The surface that this binder covers on the bacterial septation protein SpoVG is made mostly of β-strands and their connecting loops, with nonpolar side chains lying among lysines and other polar residues. The binder is a helical miniprotein of 64 residues.

Target sequence: MIKILKYRAVNKPPLVGFLDIEIDAWNLEIRDLSMIQMDGKRWFNLPTRPYTNENGEKKYAPIVKFTEDAVKKRFLSAVGHAFDEYCRLHQ

Starting binder: DEEEEVSDEEYMEAIYGFIIDMAEENGNPRILSLAKKLLSKANDPKEIYKAAKLVFKIIKEEEQ

Predicted complex (target, then binder):
């Protein structure tokens, strides 16, 4: 089960906020997942860190990464369901 | 309901990740290449937001 520990709302489109979550089965907290909303669709992204490549370009790489796209999609879908429940309980 | 300020850096990180994830999920290597090129040129929130809109638009048009 995924729980939303904290939601930090921002208003800078398409970014709508950040989430801290807990994965209950592992007692694991992941912080600062971003939530994007564009054209009626909602996206969640795993947290990243900055780096500079060999050409001097600033880039960002995931700190946490799933090795299978299907697992990532199921995980982020579960985050979305947890967020919807969080909103229901806080409204 | 409480809205907080976001730094340019936090915004850039979030939108960068969003664009890359969109392009990777799409699976067309030319769209991923375009996304990376746009990101290499986007140096502020206005530019990266324009990049996000363009990549999103191209993906939607491809899906039709």
């Amino acid at each position: 089960m995924i729980k939303i520990l904290k939601y930090r709302a921002v208003n800078k489109p398409p970014l709508v906020g950040f989430l801290d979550i807990e994965i209950d089965a592992w007692n694991l907290e992941i912080r600062d997942l971003s939530m994007i909303q564009m054209d009626g669709k909602r996206w969640f992204n795993l947290p990243t860190r900055p780096y500079t490549n060999e050409n001097g370009e600033k880039k960002y790489a995931p700190i946490v990464k799933f090795t299978e796209d299907a697992v990532k999609k199921r995980f982020l879908s579960a985050v979305g369901h947890a967020f919807d429940e969080y909103c229901r309980l806080h409204q | 309901d409480e809205e907080e300020e976001v730094s340019d850096e936090e915004y850039m990180e979030a939108i960068y990740g969003f664009i890359i994830d969109m392009a990777e999920e799409n699976g067309n290597p030319r769209i991923l290449s375009l996304a990376k090129k746009l990101l290499s040129k986007a140096n502020d929130p206005k530019e990266i937001y324009k990049a996000a809109k363009l990549v999103f638009k191209i993906i939607k048009e491809e899906e039709q």

All structures here are predicted, and each mutation's effect is judged by computation, not measurement. Every mutant is made from and compared with the reference, the best design so far.

Tyr11Leu, in the binder's first helix, ranks far lower than the starting design. Tyrosine lies against target loop residues Lys12, Pro13 and Leu15 and hydrogen-bonds to the Pro13 backbone. Leucine loses Pro13 altogether, and the binder's N-terminal loop sheds contacts too. The ring and hydroxyl probably help seat the binder.

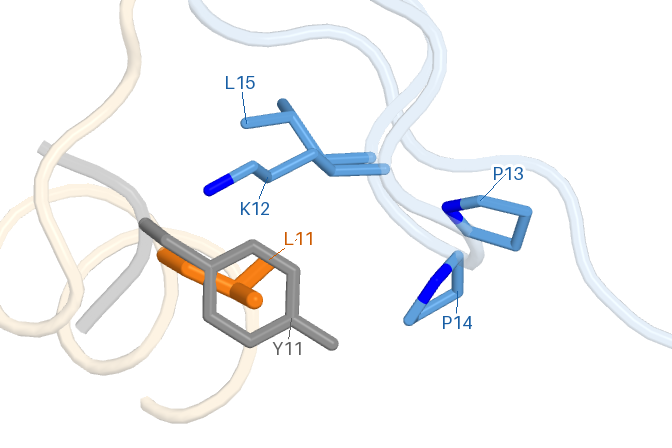
Tyr11Leu beside target Lys12, Pro13 and Leu15, with the old side chain gray, the new one orange and target residues blue. In every panel, a dashed line is a polar contact in that particular model; a bond that most other predictions lack is treated as absent in the text.

Glu13Arg, in the same helix, comes out ahead and becomes the reference. Glutamate touches only the target's Tyr60, whereas arginine also reaches Thr48. Its length may help, as may a positive charge near target Asp32, although no salt bridge forms.

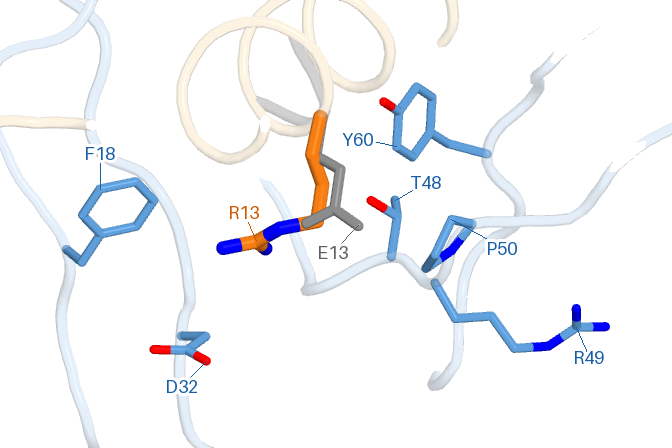
Glu13Arg with target Asp32, Thr48 and Tyr60.

Phe56Tyr, in the third helix, ranks about level and is not kept. The new hydroxyl hydrogen-bonds to target Asp39, but the ring leaves target Trp43 and binder Lys60 loses its salt bridge to Asp39. Gain and loss may cancel.

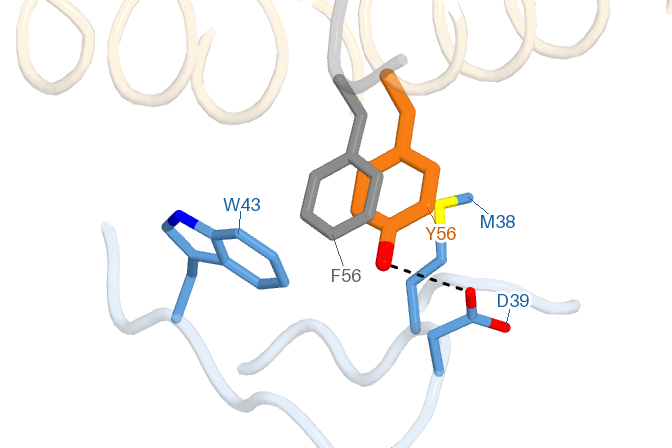
Phe56Tyr beside target Met38, Asp39 and Trp43.

Glu4Asp, in the N-terminal loop, makes little difference and is set aside. The shorter acid loses the salt bridge to target Arg8, yet still rests against that residue and keeps the backbone hydrogen bond to target Ala9. This ion pair appears dispensable.

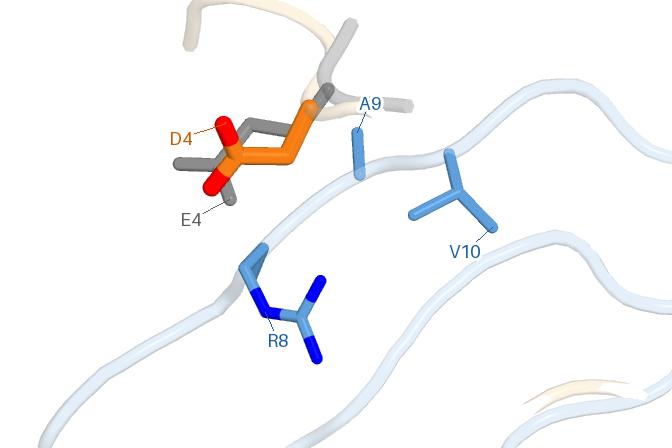
Glu4Asp along target Arg8, Ala9 and Val10.

Ala14Lys, in the first helix, falls far behind in the prediction. Alanine's methyl group sits against the target's Leu15 and Phe18. Lysine keeps these neighbors, reaches target Ser34 and forms a salt bridge with target Asp32, but the binder's N-terminal loop loses contacts along the target, including the Ala9 backbone bond. A long side chain in this close fit probably displaces the binder.

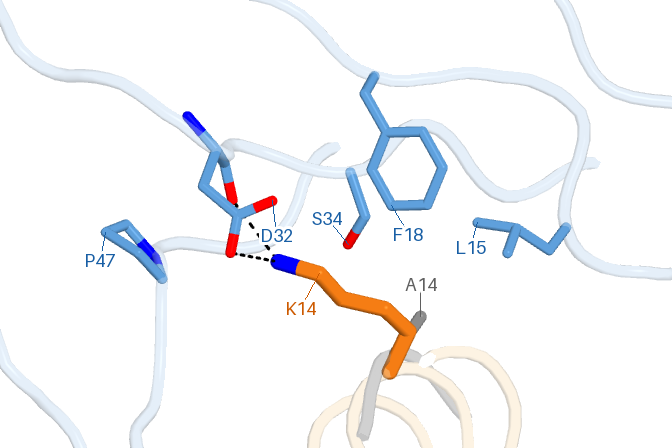
Ala14Lys among target Leu15, Phe18, Asp32 and Ser34.

With Arg13Tyr, the design ranks far lower. Tyrosine still meets target Tyr60, but packing against target Thr48 gives way to a backbone hydrogen bond. Since arginine outranks both glutamate and tyrosine, the site seems to prefer a flexible cation to an acid or a rigid ring.

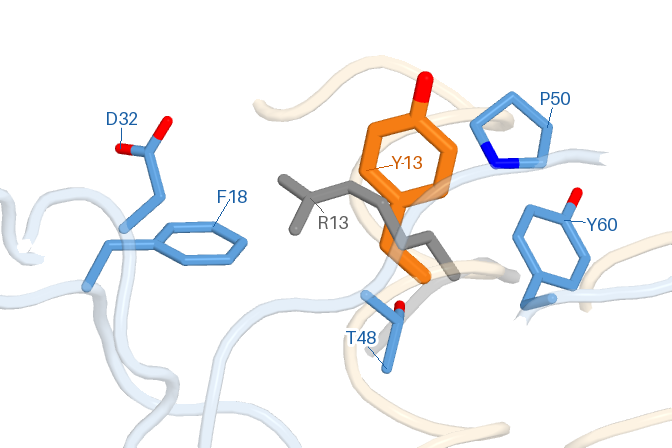
Arg13Tyr with target Asp32, Thr48 and Tyr60.

Glu4Val with Pro45Ser comes out behind. Valine keeps the backbone bond to target Ala9, but target Arg8 loses its salt bridges to both binder Glu4 and Glu10. In the third helix, serine replaces proline's nonpolar contact with target Lys12 by a hydrogen bond. Leaving Arg8 unpaired may be the cost, though either mutation could be responsible.

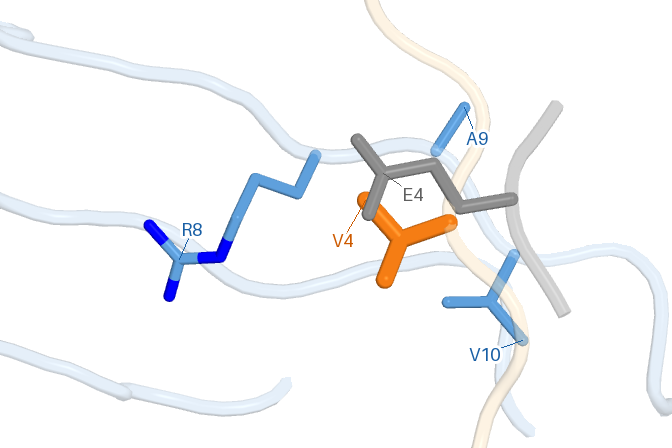
Glu4Val along target Arg8, Ala9 and Val10.

The mutant combining Met22Phe and Pro45Leu ranks far lower. In the first helix, phenylalanine meets target Trp43 as methionine does. Leucine only grazes target Lys12, which also loses its salt bridge to binder Asp8. Disruption around that lysine is a plausible cause, but the added bulk at binder position 22 cannot be excluded.

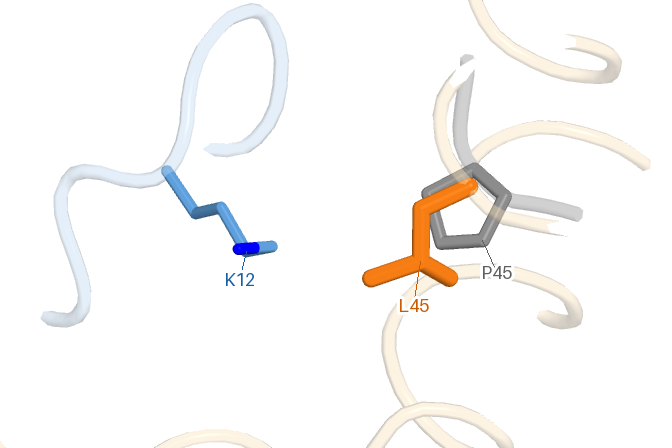
Pro45Leu near target Lys12.

Phe18Ile and Lys60Arg together put the design far behind. The binder's Phe18, in the first helix, spans a hydrophobic patch formed by target Ile36, Met38 and Trp43, and the smaller isoleucine misses Met38. Arginine preserves the third helix's salt bridge to target Asp39, so reduced coverage of the patch is the likelier explanation.

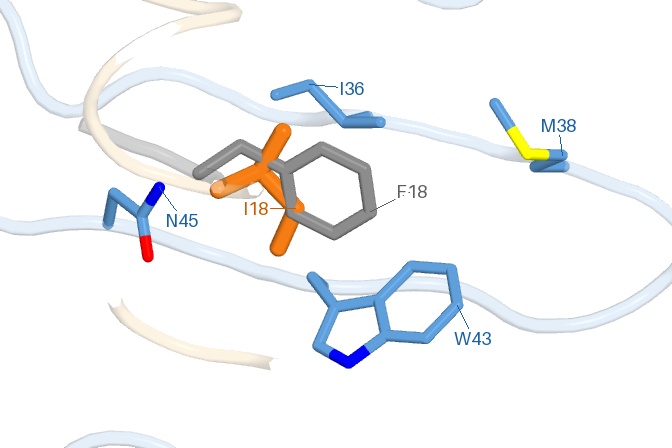
Phe18Ile facing target Ile36, Met38 and Trp43.

Tyr16Pro ranks lower than the reference. Tyrosine lies along target strand residues Lys59 and Tyr60, while proline makes no lasting contact. Proline also lacks the amide hydrogen that a helix uses, and the rearranged contacts of its neighbors suggest some distortion of the first helix.

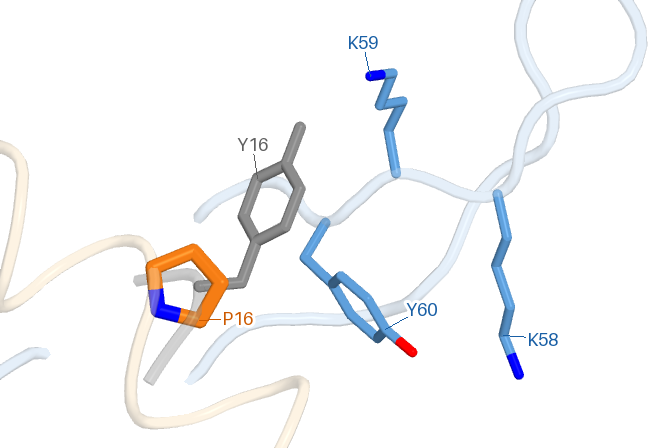
Tyr16Pro near target Lys58, Lys59 and Tyr60.

Glu3Lys with Glu9Asp leaves the ranking essentially unchanged, and neither is kept. Despite the charge reversal, binder loop residue 3 still lies along target Ala9, Val10 and Asn11. In the first helix, aspartate retains the salt bridge to target Lys58 while giving up target Tyr60, a loss that seems tolerable.

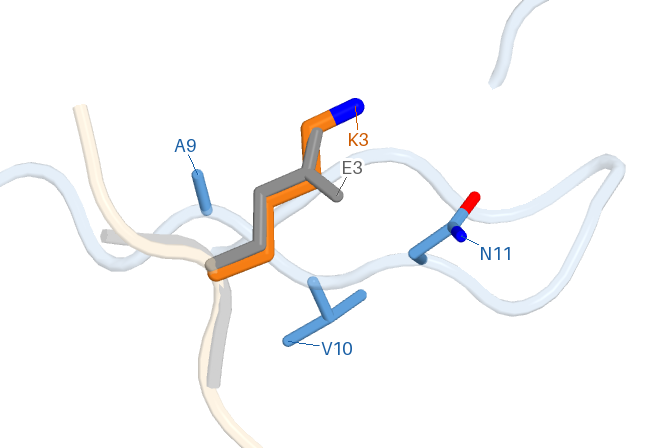
Glu3Lys along target Ala9, Val10 and Asn11.

The pair Glu5Lys and Glu10Leu comes out behind. Binder loop residue 5 goes from marginal contact to none that persists. In the first helix, leucine trades a salt bridge with target Arg8 for nonpolar contact with the target's Phe18. Both mutations remove negative charge near Arg8, which may explain the drop.

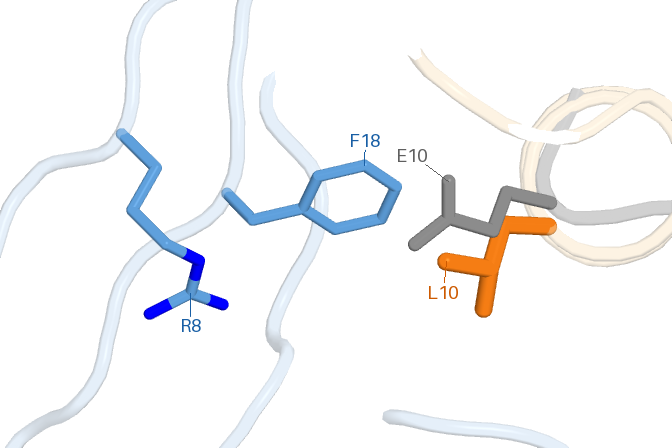
Glu10Leu with target Arg8 and Phe18.

Glu25Asp, late in the first helix, ranks about the same and is not adopted. Contact with target Lys73 disappears, and the acid now sits near target Asp69. That like charges are tolerated suggests a peripheral, solvent-exposed position.

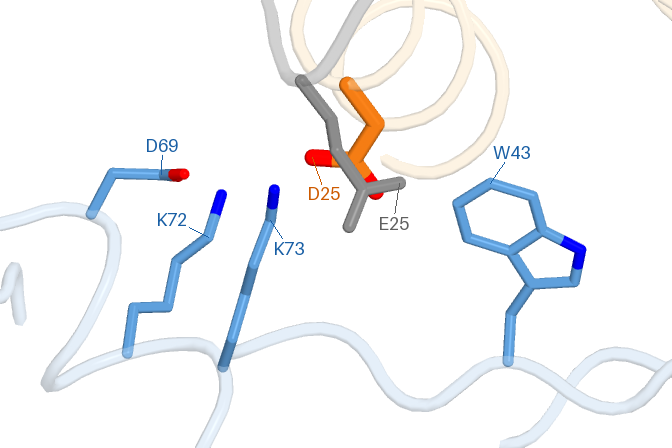
Glu25Asp near target Trp43, Asp69, Lys72 and Lys73.

Combining Glu3Asp and Glu9Ser lowers the rank. Aspartate only brushes target Ala9 and Val10, and serine holds neither Lys58 nor Tyr60 of the target. Comparison with the mutant carrying Glu9Asp points to the lost Lys58 salt bridge, although the looser binder loop may contribute.

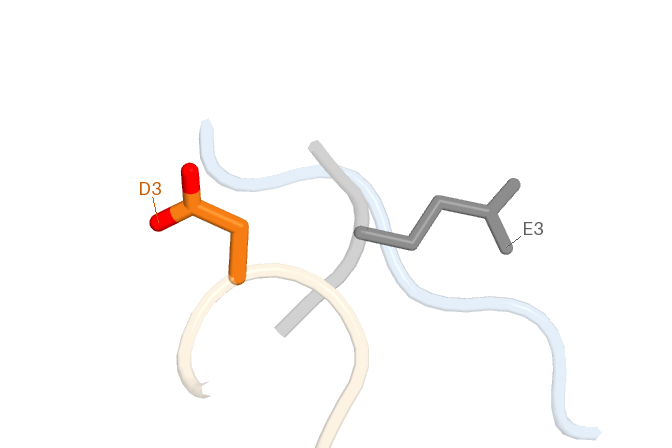
Glu3Asp with the old binder overlaid on the new pose and no target residue within drawing range.

Asp1Asn with Phe18Trp ranks higher, and both pass into the reference. Binder residue 1 has no stable target contact in either form. Tryptophan covers target Ile36, Met38 and Trp43 and extends to Pro14, while binder Asp21 gains a hydrogen bond to target Asn45. Some packing at target Pro13 and Asp39 is lost. The broader ring probably accounts for the gain, though it is not tested alone.

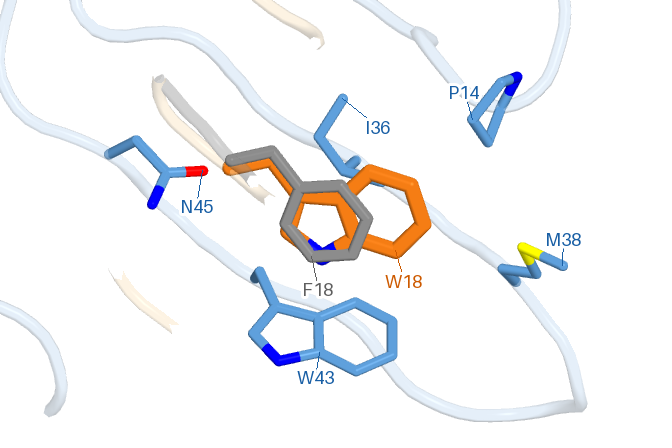
Phe18Trp among target Pro14, Ile36, Met38, Trp43 and Asn45.

Lys53Arg with Phe56Tyr, both in the third helix, comes out about even with this reference and is left aside. Arginine settles against target Met38, which lysine scarcely reaches, and tyrosine adds a hydrogen bond to target Asp39. The added contacts do not explain why the rank stays put.

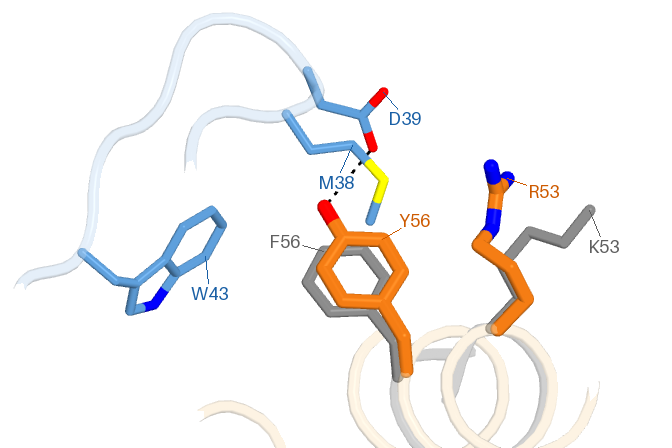
Lys53Arg and Phe56Tyr beside target Met38, Asp39 and Trp43.

Glu3Asn with Asp21Ser ranks about level, so the reference stands. Asparagine stays against target Val10 and Asn11 but leaves Ala9. In the first helix, serine loses the bond to target Asn45 and replaces the salt bridge to target Lys72 with a hydrogen bond. Neither acid appears essential.

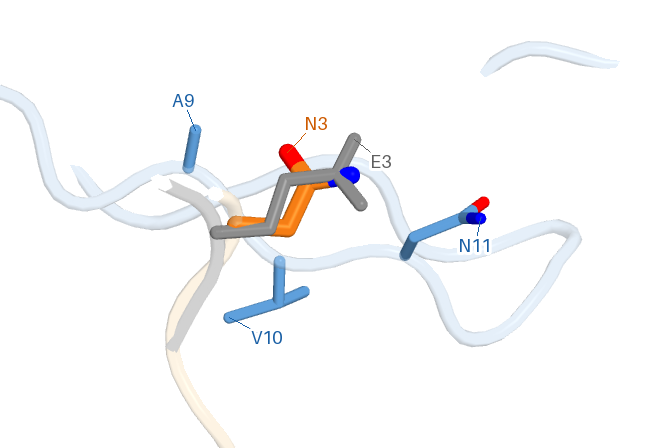
Glu3Asn along target Ala9, Val10 and Asn11.

The best design overall carries Asp1Asn, Glu13Arg and Phe18Trp. It ranks higher than the start, and its interface is predicted with confidence.

Final binder: NEEEEVSDEEYMRAIYGWIIDMAEENGNPRILSLAKKLLSKANDPKEIYKAAKLVFKIIKEEEQ

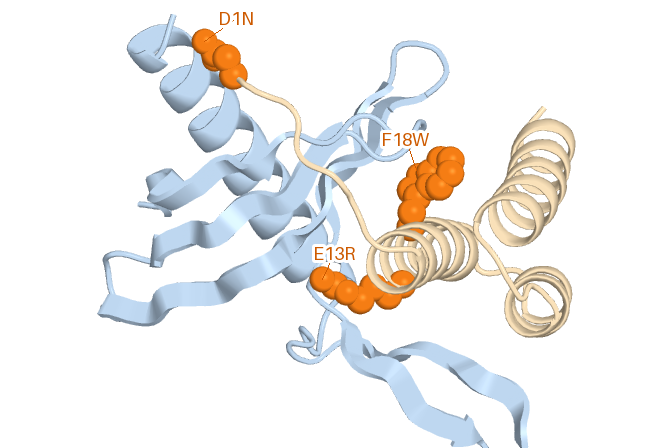
The final complex, with the target pale blue, the binder pale orange and the side chains of Asp1Asn, Glu13Arg and Phe18Trp as orange spheres.

Against this face of SpoVG, the predictions favor a binder whose first helix carries most of the interface. Single mutations support tyrosine at position 11 for the target's Lys12 to Leu15 loop, arginine at 13 and tyrosine at 16 beside target Tyr60, and a small residue at 14 against target Leu15. Paired mutations suggest, less firmly, a large aromatic at binder position 18 over target Ile36, Met38 and Trp43, acids at 9 and 10 facing target Lys58 and Arg8, and proline at 45 beside target Lys12.

Binder positions 3, 4, 21, 25, 53 and 56 accept some substitution without gain. The changes to avoid are those that crowd position 14, put proline at 16, replace the rings at 11 or 18 with smaller aliphatic groups, or leave target Arg8, Lys12 or Lys58 without an acidic partner.